The surface this nanobody covered on its target, the glucose-specific EIIA component of the PTS system from Succinivibrionaceae, was a hydrophobic patch spanning strands and loops, with histidines to one side and polar and charged residues around the rim. All effects on binding described here, like the structures themselves, are computed predictions, and none was tested at the bench.

The target sequence: MGFLDKLLGKKAVEPIQIFAPLNGAILERQEIPDPTFSDEVLGPTLCFKPEGDDQTIYAPCDGVISQIFKTAHAVTITSKDKVEILIHVGINTVDLKGQGFEAYVHDDQEVKAGQPLIRFDSKVIADAGLCGYVPFVILNASDYATCQFVTPQPITTKDVVCTLTAKEE

The starting nanobody, numbered sequentially rather than by an antibody scheme: EVQLVESGGGLVQAGGSLRLSCAASGSIDGLYIMRWYRQAPGKQRELVASISSSGSTNYVDSVKGRFTISRDNAENTLYLQMNSLKPEDTAVYYCWDMLTEDDVSPYWGQGTQVTVSS

Computed backbone of the complex, before any changes:
């Protein structure tokens, strides 16, 4: 550490924190009944199980909505730190053609962590015979030096579920 | 049905250049995240370069400064400009696209051979 570095303070590398997008629990990834998610074809993946009466997906970070899907069953977000996140409500729920889903956001909208994004109806999903688990994918994890998930556990939207560290330049 | 077709491979001398293309066929409203992978004989397939939805690019260390990933959204085409090629770049190169038209759908191309001779 040089003399000028001491005067300016050494800049610490701050980890990037990503919050849970819903209230409920994290399950083992292998419980997702879809290999596209469970085999991490798109990127490192968490499995969320919604619990309770709060049927809402919340922004897991400050950022911008990259795409809200036409049927509102999925959304992609680019964080202020450029982390790209897919949140997919249920499995094969695109087949509901928007039934049971409502978007609160539009493409290119700025969002804050904890802001509502999607309302979903768990009963509509279940009545259709579909799985209601929510895959949560870090799409560009390879851009980062580390991407670490918490282990399966109960969570609220105030809990950090993913921590990333930037690559040295 | 969407198909990915790579082209632009071939035999090139060390120090030379190639430009790979990956064209998406079918009716699509844009490509979301796009990647190039390569697989050398006897080795596992490895990520070479990626371009995110925001246009951010990333490269494996062995190709940084030599390879450039880009895309043309109007043509639904992904490119890999490969300069200063080395014999160790010899591999089958695969494109990978994630499409988000109706739902999330990952696709692989068939691969194109790149051979770099000394």
């Amino acid at each position: 550490m040089g003399f000028l570095d001491k005067l300016l303070g050494k800049k610490a590398v701050e980890p990037i924190q990503i919050f849970a997008p819903l209230n409920g629990a994290i399950l083992e990834r292998q419980e997702i009944p879809d290999p596209t998610f469970s085999d991490e074809v798109l990127g490192p993946t968490l499995c969320f199980k919604p619990e309770g009466d709060d049927q809402t997906i919340y922004a897991p970070c400050d950022g911008v909505i990259s795409q809200i899907f036409k049927t509102a069953h999925a959304v992609t977000i680019t964080s202020k730190d450029k982390v790209e996140i897919l949140i997919h409500v249920g499995i094969n729920t695109v087949d509901l053609k928007g039934q049971g889903f409502e978007a609160y956001v539009h493409d290119d909208q700025e969002v804050k962590a904890g802001q509502p994004l999607i309302r979903f109806d768990s009963k509509v999903i279940a009545d259709a015979g579909l799985c209601g688990y929510v895959p949560f994918v870090i799409l560009n994890a390879s851009d980062y030096a580390t991407c670490q998930f918490v282990t399966p556990q109960p969570i609220t939207t105030k809990d950090v579920v993913c921590t990333l560290t930037a690559k040295e330049e | 049905e969407v198909q990915l077709v790579e082209s632009g491979g071939g035999l090139v001398q060390a120090g030379g250049s190639l430009r790979l293309s990956c064209a998406a066929s079918g009716s699509i409203d844009g490509l979301y995240i796009m990647r190039w992978y390569r697989q050398a004989p006897g080795k596992q397939r490895e990520l070479v370069a990626s371009i995110s939805s925001s246009g951010s690019t990333n490269y494996v260390d062995s190709v940084k400064g030599r390879f450039t990933i880009s895309r043309d959204n109007a043509e639904n085409t992904l490119y890999l400009q490969m300069n200063s090629l080395k014999p160790e770049d010899t591999a089958v190169y695969y494109c990978w696209d994630m499409l988000t038209e109706d739902d999330v759908s990952p696709y692989w191309g068939q691969g194109t051979q790149v051979t770099v001779s000394s």

In the starting model, CDR3 lay across the patch, with W96, M98, V104 and P106 gathered around target L42, while D103 hydrogen-bonded to target H73 and H88. CDR1 met target L139 and the strands, and CDR2 serines S52, S53 and S54 hydrogen-bonded to target E84. Each mutant was made from the working design, the best so far, and compared with it.

The first change, D102E, lengthened a CDR3 aspartate that only grazed target F69, K70, H73 and V94. The prediction was essentially unchanged. Glutamate stayed just as peripheral, and binder K64 showed up near the like-charged target K167. The extra methylene apparently found nothing to grip, and the starting sequence remained the working design.

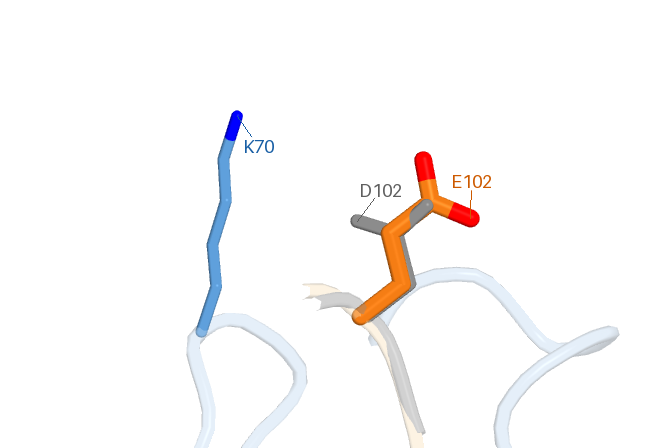
D102E beside target K70, with the old side chain gray, the new one orange and target residues blue, as in all the close-ups. The close-ups each come from a single predicted structure, whose polar contacts are dashed; a bond that most other predictions lack is treated as absent in the text.

G30N put a side chain on a CDR1 glycine that had no lasting contact with the target. The modelled interface improved, and this became the working design. N30 made no lasting contact either, but elsewhere binder N58 gained a hydrogen bond to target S142, and W96 reached target V41. The benefit may have been indirect, perhaps because replacing a flexible glycine altered how the loop sat.

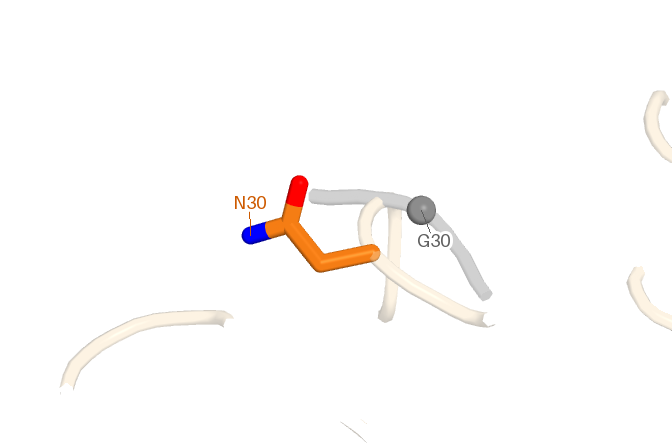
G30N, with no target residue near enough to be drawn.

In CDR1, I33F replaced an isoleucine that rested against target L139. The mutant came out far behind in the prediction and was dropped. It could not be placed reliably on the target, so there were no contacts to read. A rigid ring may simply have been too large for the space beside L139.

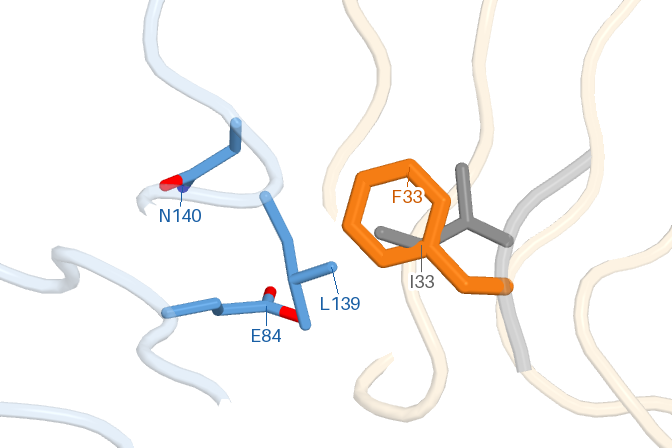
I33F with target E84, L139 and N140.

N58H/W96I altered separate parts of the binding face. N58 had hydrogen-bonded to target S142 and K167 and leaned on D143, while W96 had covered target V41 and L42. The predicted effect was strongly negative, and neither change was kept. No trustworthy binding geometry emerged. Losing the broad indole could have uncovered the hydrophobic patch, or histidine could have fitted the rim poorly; the pair did not separate these possibilities.

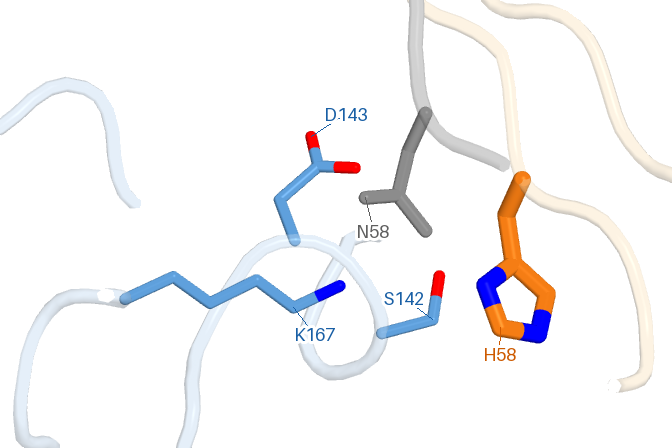
N58H with target S142, D143 and K167.

Next came Y32Q/Y59F. In the working design, Y32 lay against target S66 and L139, and Y59 only brushed target K167. The modelled interface deteriorated, so both tyrosines stayed. Q32 hydrogen-bonded to target Q67 but lost the ring's packing, and F59 remained marginal. The recently gained N58 bond to S142 and W96 contact with V41 also disappeared. Position 32 was the likelier culprit, being more involved with the target, though it was not isolated here.

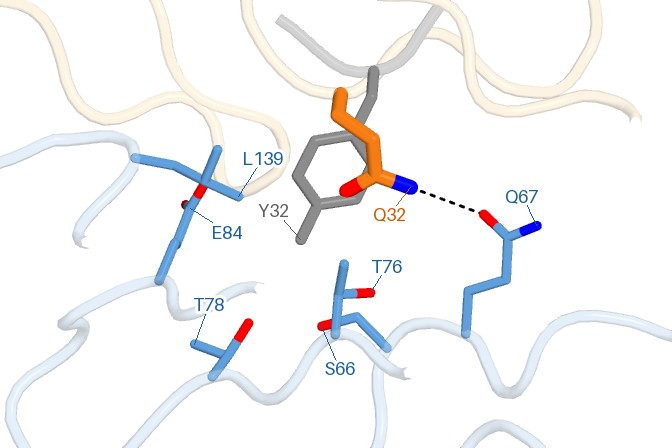
Y32Q with target S66, Q67, T76, T78, E84 and L139.

S53K/S54F enlarged neighbouring CDR2 serines. By now their initial bonds to target E84 had faded: S53 had no persistent contact, and S54 scarcely reached E84. This mutant came out ahead in the prediction and became the working design. F54 settled against target S66, K53 lightly touched target Q67, and binder Y32 recovered a hydrogen bond to target T76 that it had made at the start. Covering the strand with a ring is a plausible source of the gain, although the credit belongs to the pair.

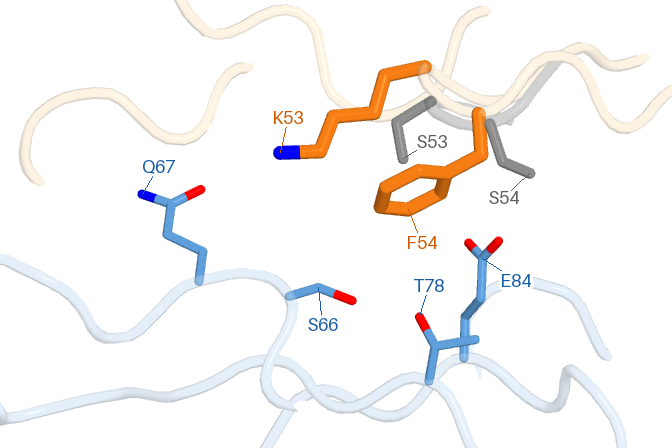
S54F and S53K with target S66, Q67, T78 and E84.

S52N/F54S swapped a serine at the fringe of target E84 for asparagine and returned the phenylalanine lying on target S66 to serine. The predicted effect was negative, and the working design stood. N52 both packed against E84 and hydrogen-bonded to it, while S54 held no stable contact. That is consistent with the ring being worth more than an exposed hydrogen bond, which must compete with water, but N52 may have carried a cost of its own.

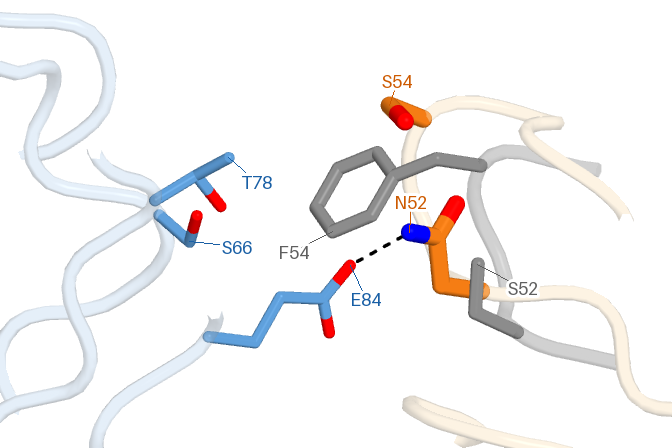
S52N and F54S with target S66, T78 and E84.

In S52V/V104I, the same lightly engaged serine became valine, and the CDR3 valine nestled among target L42, F69 and L86 became isoleucine. The mutant fell behind in the prediction and was set aside. I104 kept the same partners, V52 pressed against E84, and binder Y32 gained hydrogen bonds to target S66 and E84. These additional contacts evidently did not help. A nonpolar group against a carboxylate, or crowding at position 104, could have been responsible.

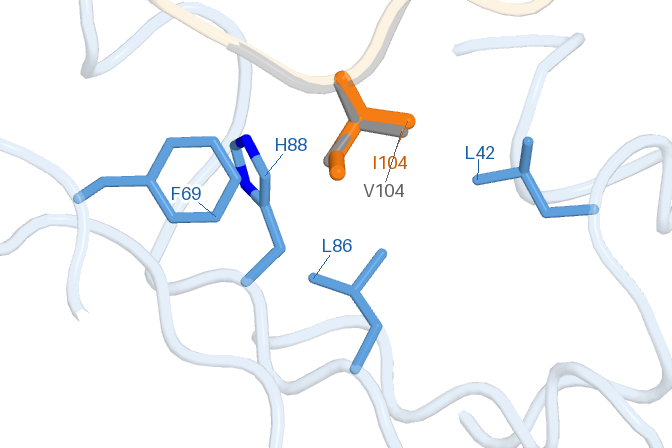
V104I with target L42, F69, L86 and H88.

Y32F removed just the hydroxyl from a tyrosine that lay on target S66 and T76 and hydrogen-bonded to T76. The modelled interface deteriorated sharply, and tyrosine was retained. F32 kept the packing but lost the bond. Taken with the glutamine mutant, this suggests that the polar strand surface favored a ring and a polar tip together. The T76 bond alone may not account for so large a drop, since an earlier working design had lacked it.

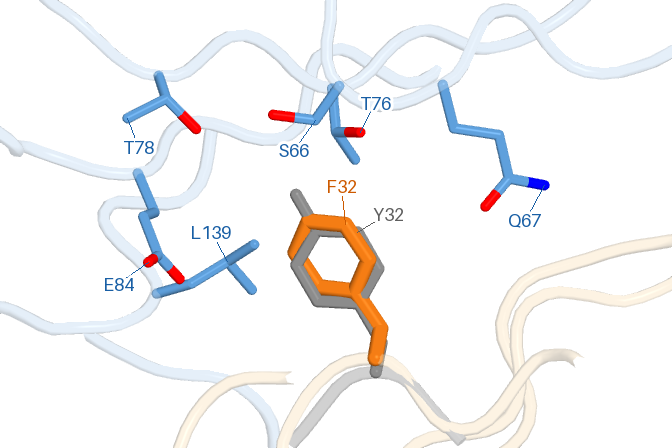
Y32F with target S66, Q67, T76, T78, E84 and L139.

S50G stripped the side chain from a CDR2 serine that had no sustained contact with the target. The predicted effect was large and negative, so serine stayed. G50 made no sustained contact either, yet the interface rearranged. Binder Y32 traded its bond to T76 for one to S66, F54 left S66, and N58 lost its packing on D143, while framework Y37 engaged target V41. S50 probably supported the binding face from within, and glycine may have loosened it.

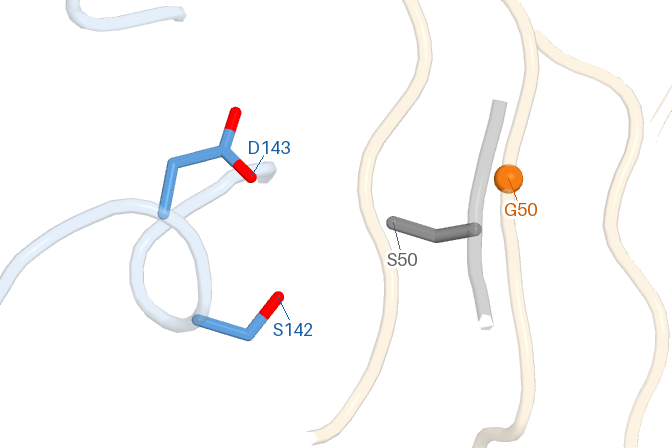
S50G with target S142 and D143.

T100D introduced a charge in CDR3, where threonine hydrogen-bonded to target Q67 through both backbone and side chain and rested on target F69. In the prediction it finished far behind, and it was discarded. The complex had no dependable arrangement. Threonine offers a hydroxyl and a methyl to this half-polar site, whereas aspartate would presumably have forced a carboxylate against the aromatic ring.

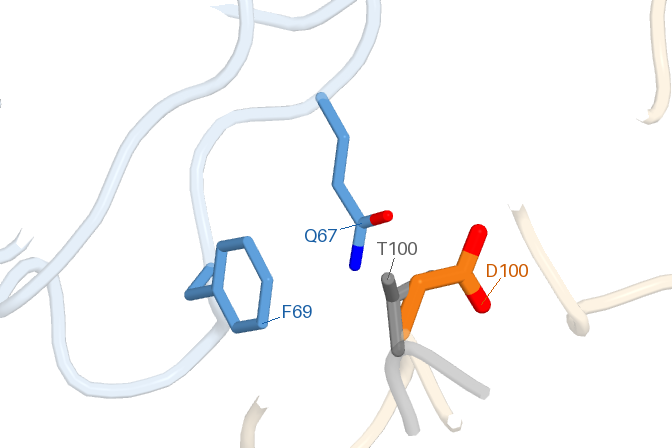
T100D with target Q67 and F69.

R35W replaced an arginine that hydrogen-bonded to the target backbone at L42 and L139. The modelled interface deteriorated badly, and arginine was kept. The nanobody docked differently, with W35 only skimming L42. Despite the hydrophobic side chains nearby, this spot seemed to need a long hydrogen-bond donor able to reach separate backbone carbonyls, a job the indole could not take over.

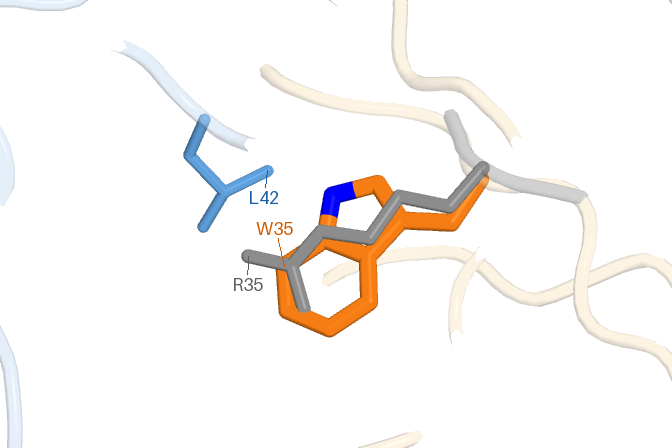
R35W with target L42, the previous binder superposed on the mutant.

Toward the end of CDR3, P106V exchanged a proline that touched target T36, V41 and L42. The predicted effect was positive, and the mutant became the working design. V106 packed against V41 alone, and over in CDR1, N30 gained a hydrogen bond to target Q67. The reduced local contact does not explain the gain. Releasing proline's backbone constraint may have let the nanobody seat itself better.

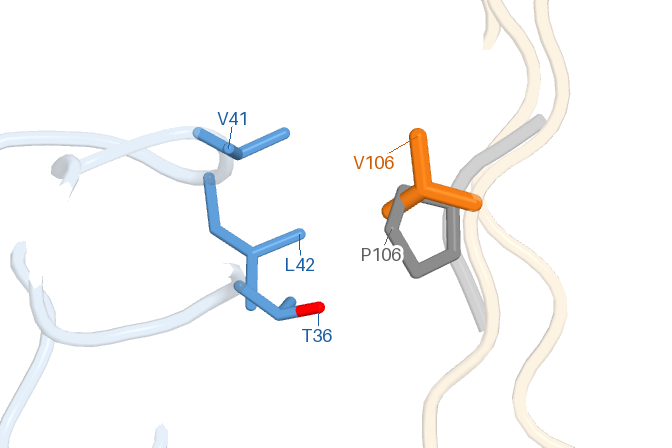
P106V with target T36, V41 and L42.

D102E was then tried on this background, where the aspartate hovered at the edge of target F69, T71, H73 and V94. The mutant came out level in the prediction and was not adopted. Glutamate made the same glancing contacts, again suggesting that side-chain length mattered little here.

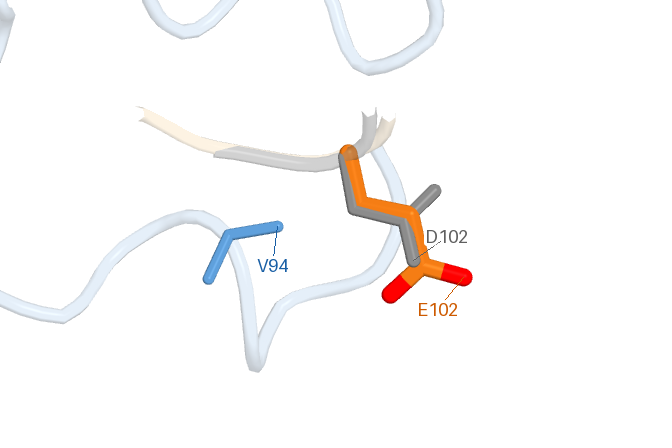
D102E with target V94.

N58S/D102E combined that change to the loosely engaged aspartate with shortening N58, which hydrogen-bonded to target S142 and packed against D143. The predicted effect was neutral, leaving the working design in place. S58 hydrogen-bonded to D143 instead, and E102 stayed peripheral. Since D102E alone had made no appreciable difference, serine appeared to be an acceptable substitute at position 58, exchanging one polar partner for another.

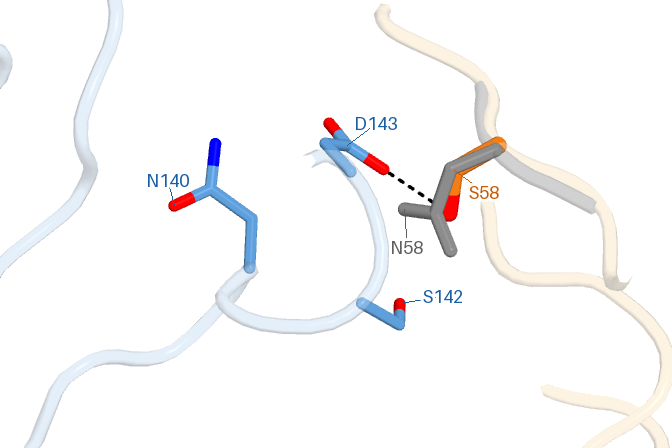
N58S with target N140, S142 and D143.

The best design overall carried G30N/S53K/S54F/P106V. It came out far ahead of the start in the prediction, with a confidently modelled interface.

Its sequence: EVQLVESGGGLVQAGGSLRLSCAASGSIDNLYIMRWYRQAPGKQRELVASISKFGSTNYVDSVKGRFTISRDNAENTLYLQMNSLKPEDTAVYYCWDMLTEDDVSVYWGQGTQVTVSS

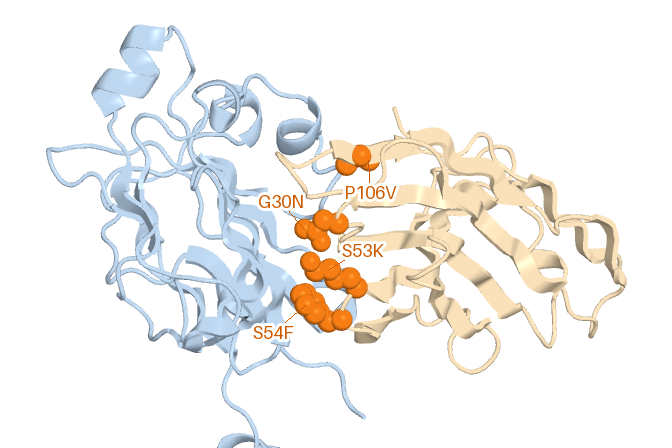
The whole final complex, with the target pale blue, the binder pale orange and side chains that differ from the start as orange spheres.

For this target, the predictions favor a hydrophobic center held in place by specific polar contacts. Binder W96, M98, V104 and V106 covered target V41, L42, F69, L86 and L139 between them, with aliphatic I33 also against L139. Around them, the models favor arginine at 35 for the target backbone, tyrosine at 32 for T76, and uncharged threonine at 100 for Q67 and F69. D103 bonded to target H73 and H88, and framework D61 formed a salt bridge with target K167, though neither was varied.

At the edges, the predictions favor asparagine at 30, lysine at 53 together with phenylalanine at 54, and valine over proline at 106. They tolerate asparagine or serine at 58 and either acid at 102. They argue against bulky aromatics at 33 or 35, aspartate at 100, removal of the Y32 hydroxyl and glycine at 50, and they give no support to adding contacts with target E84 for their own sake.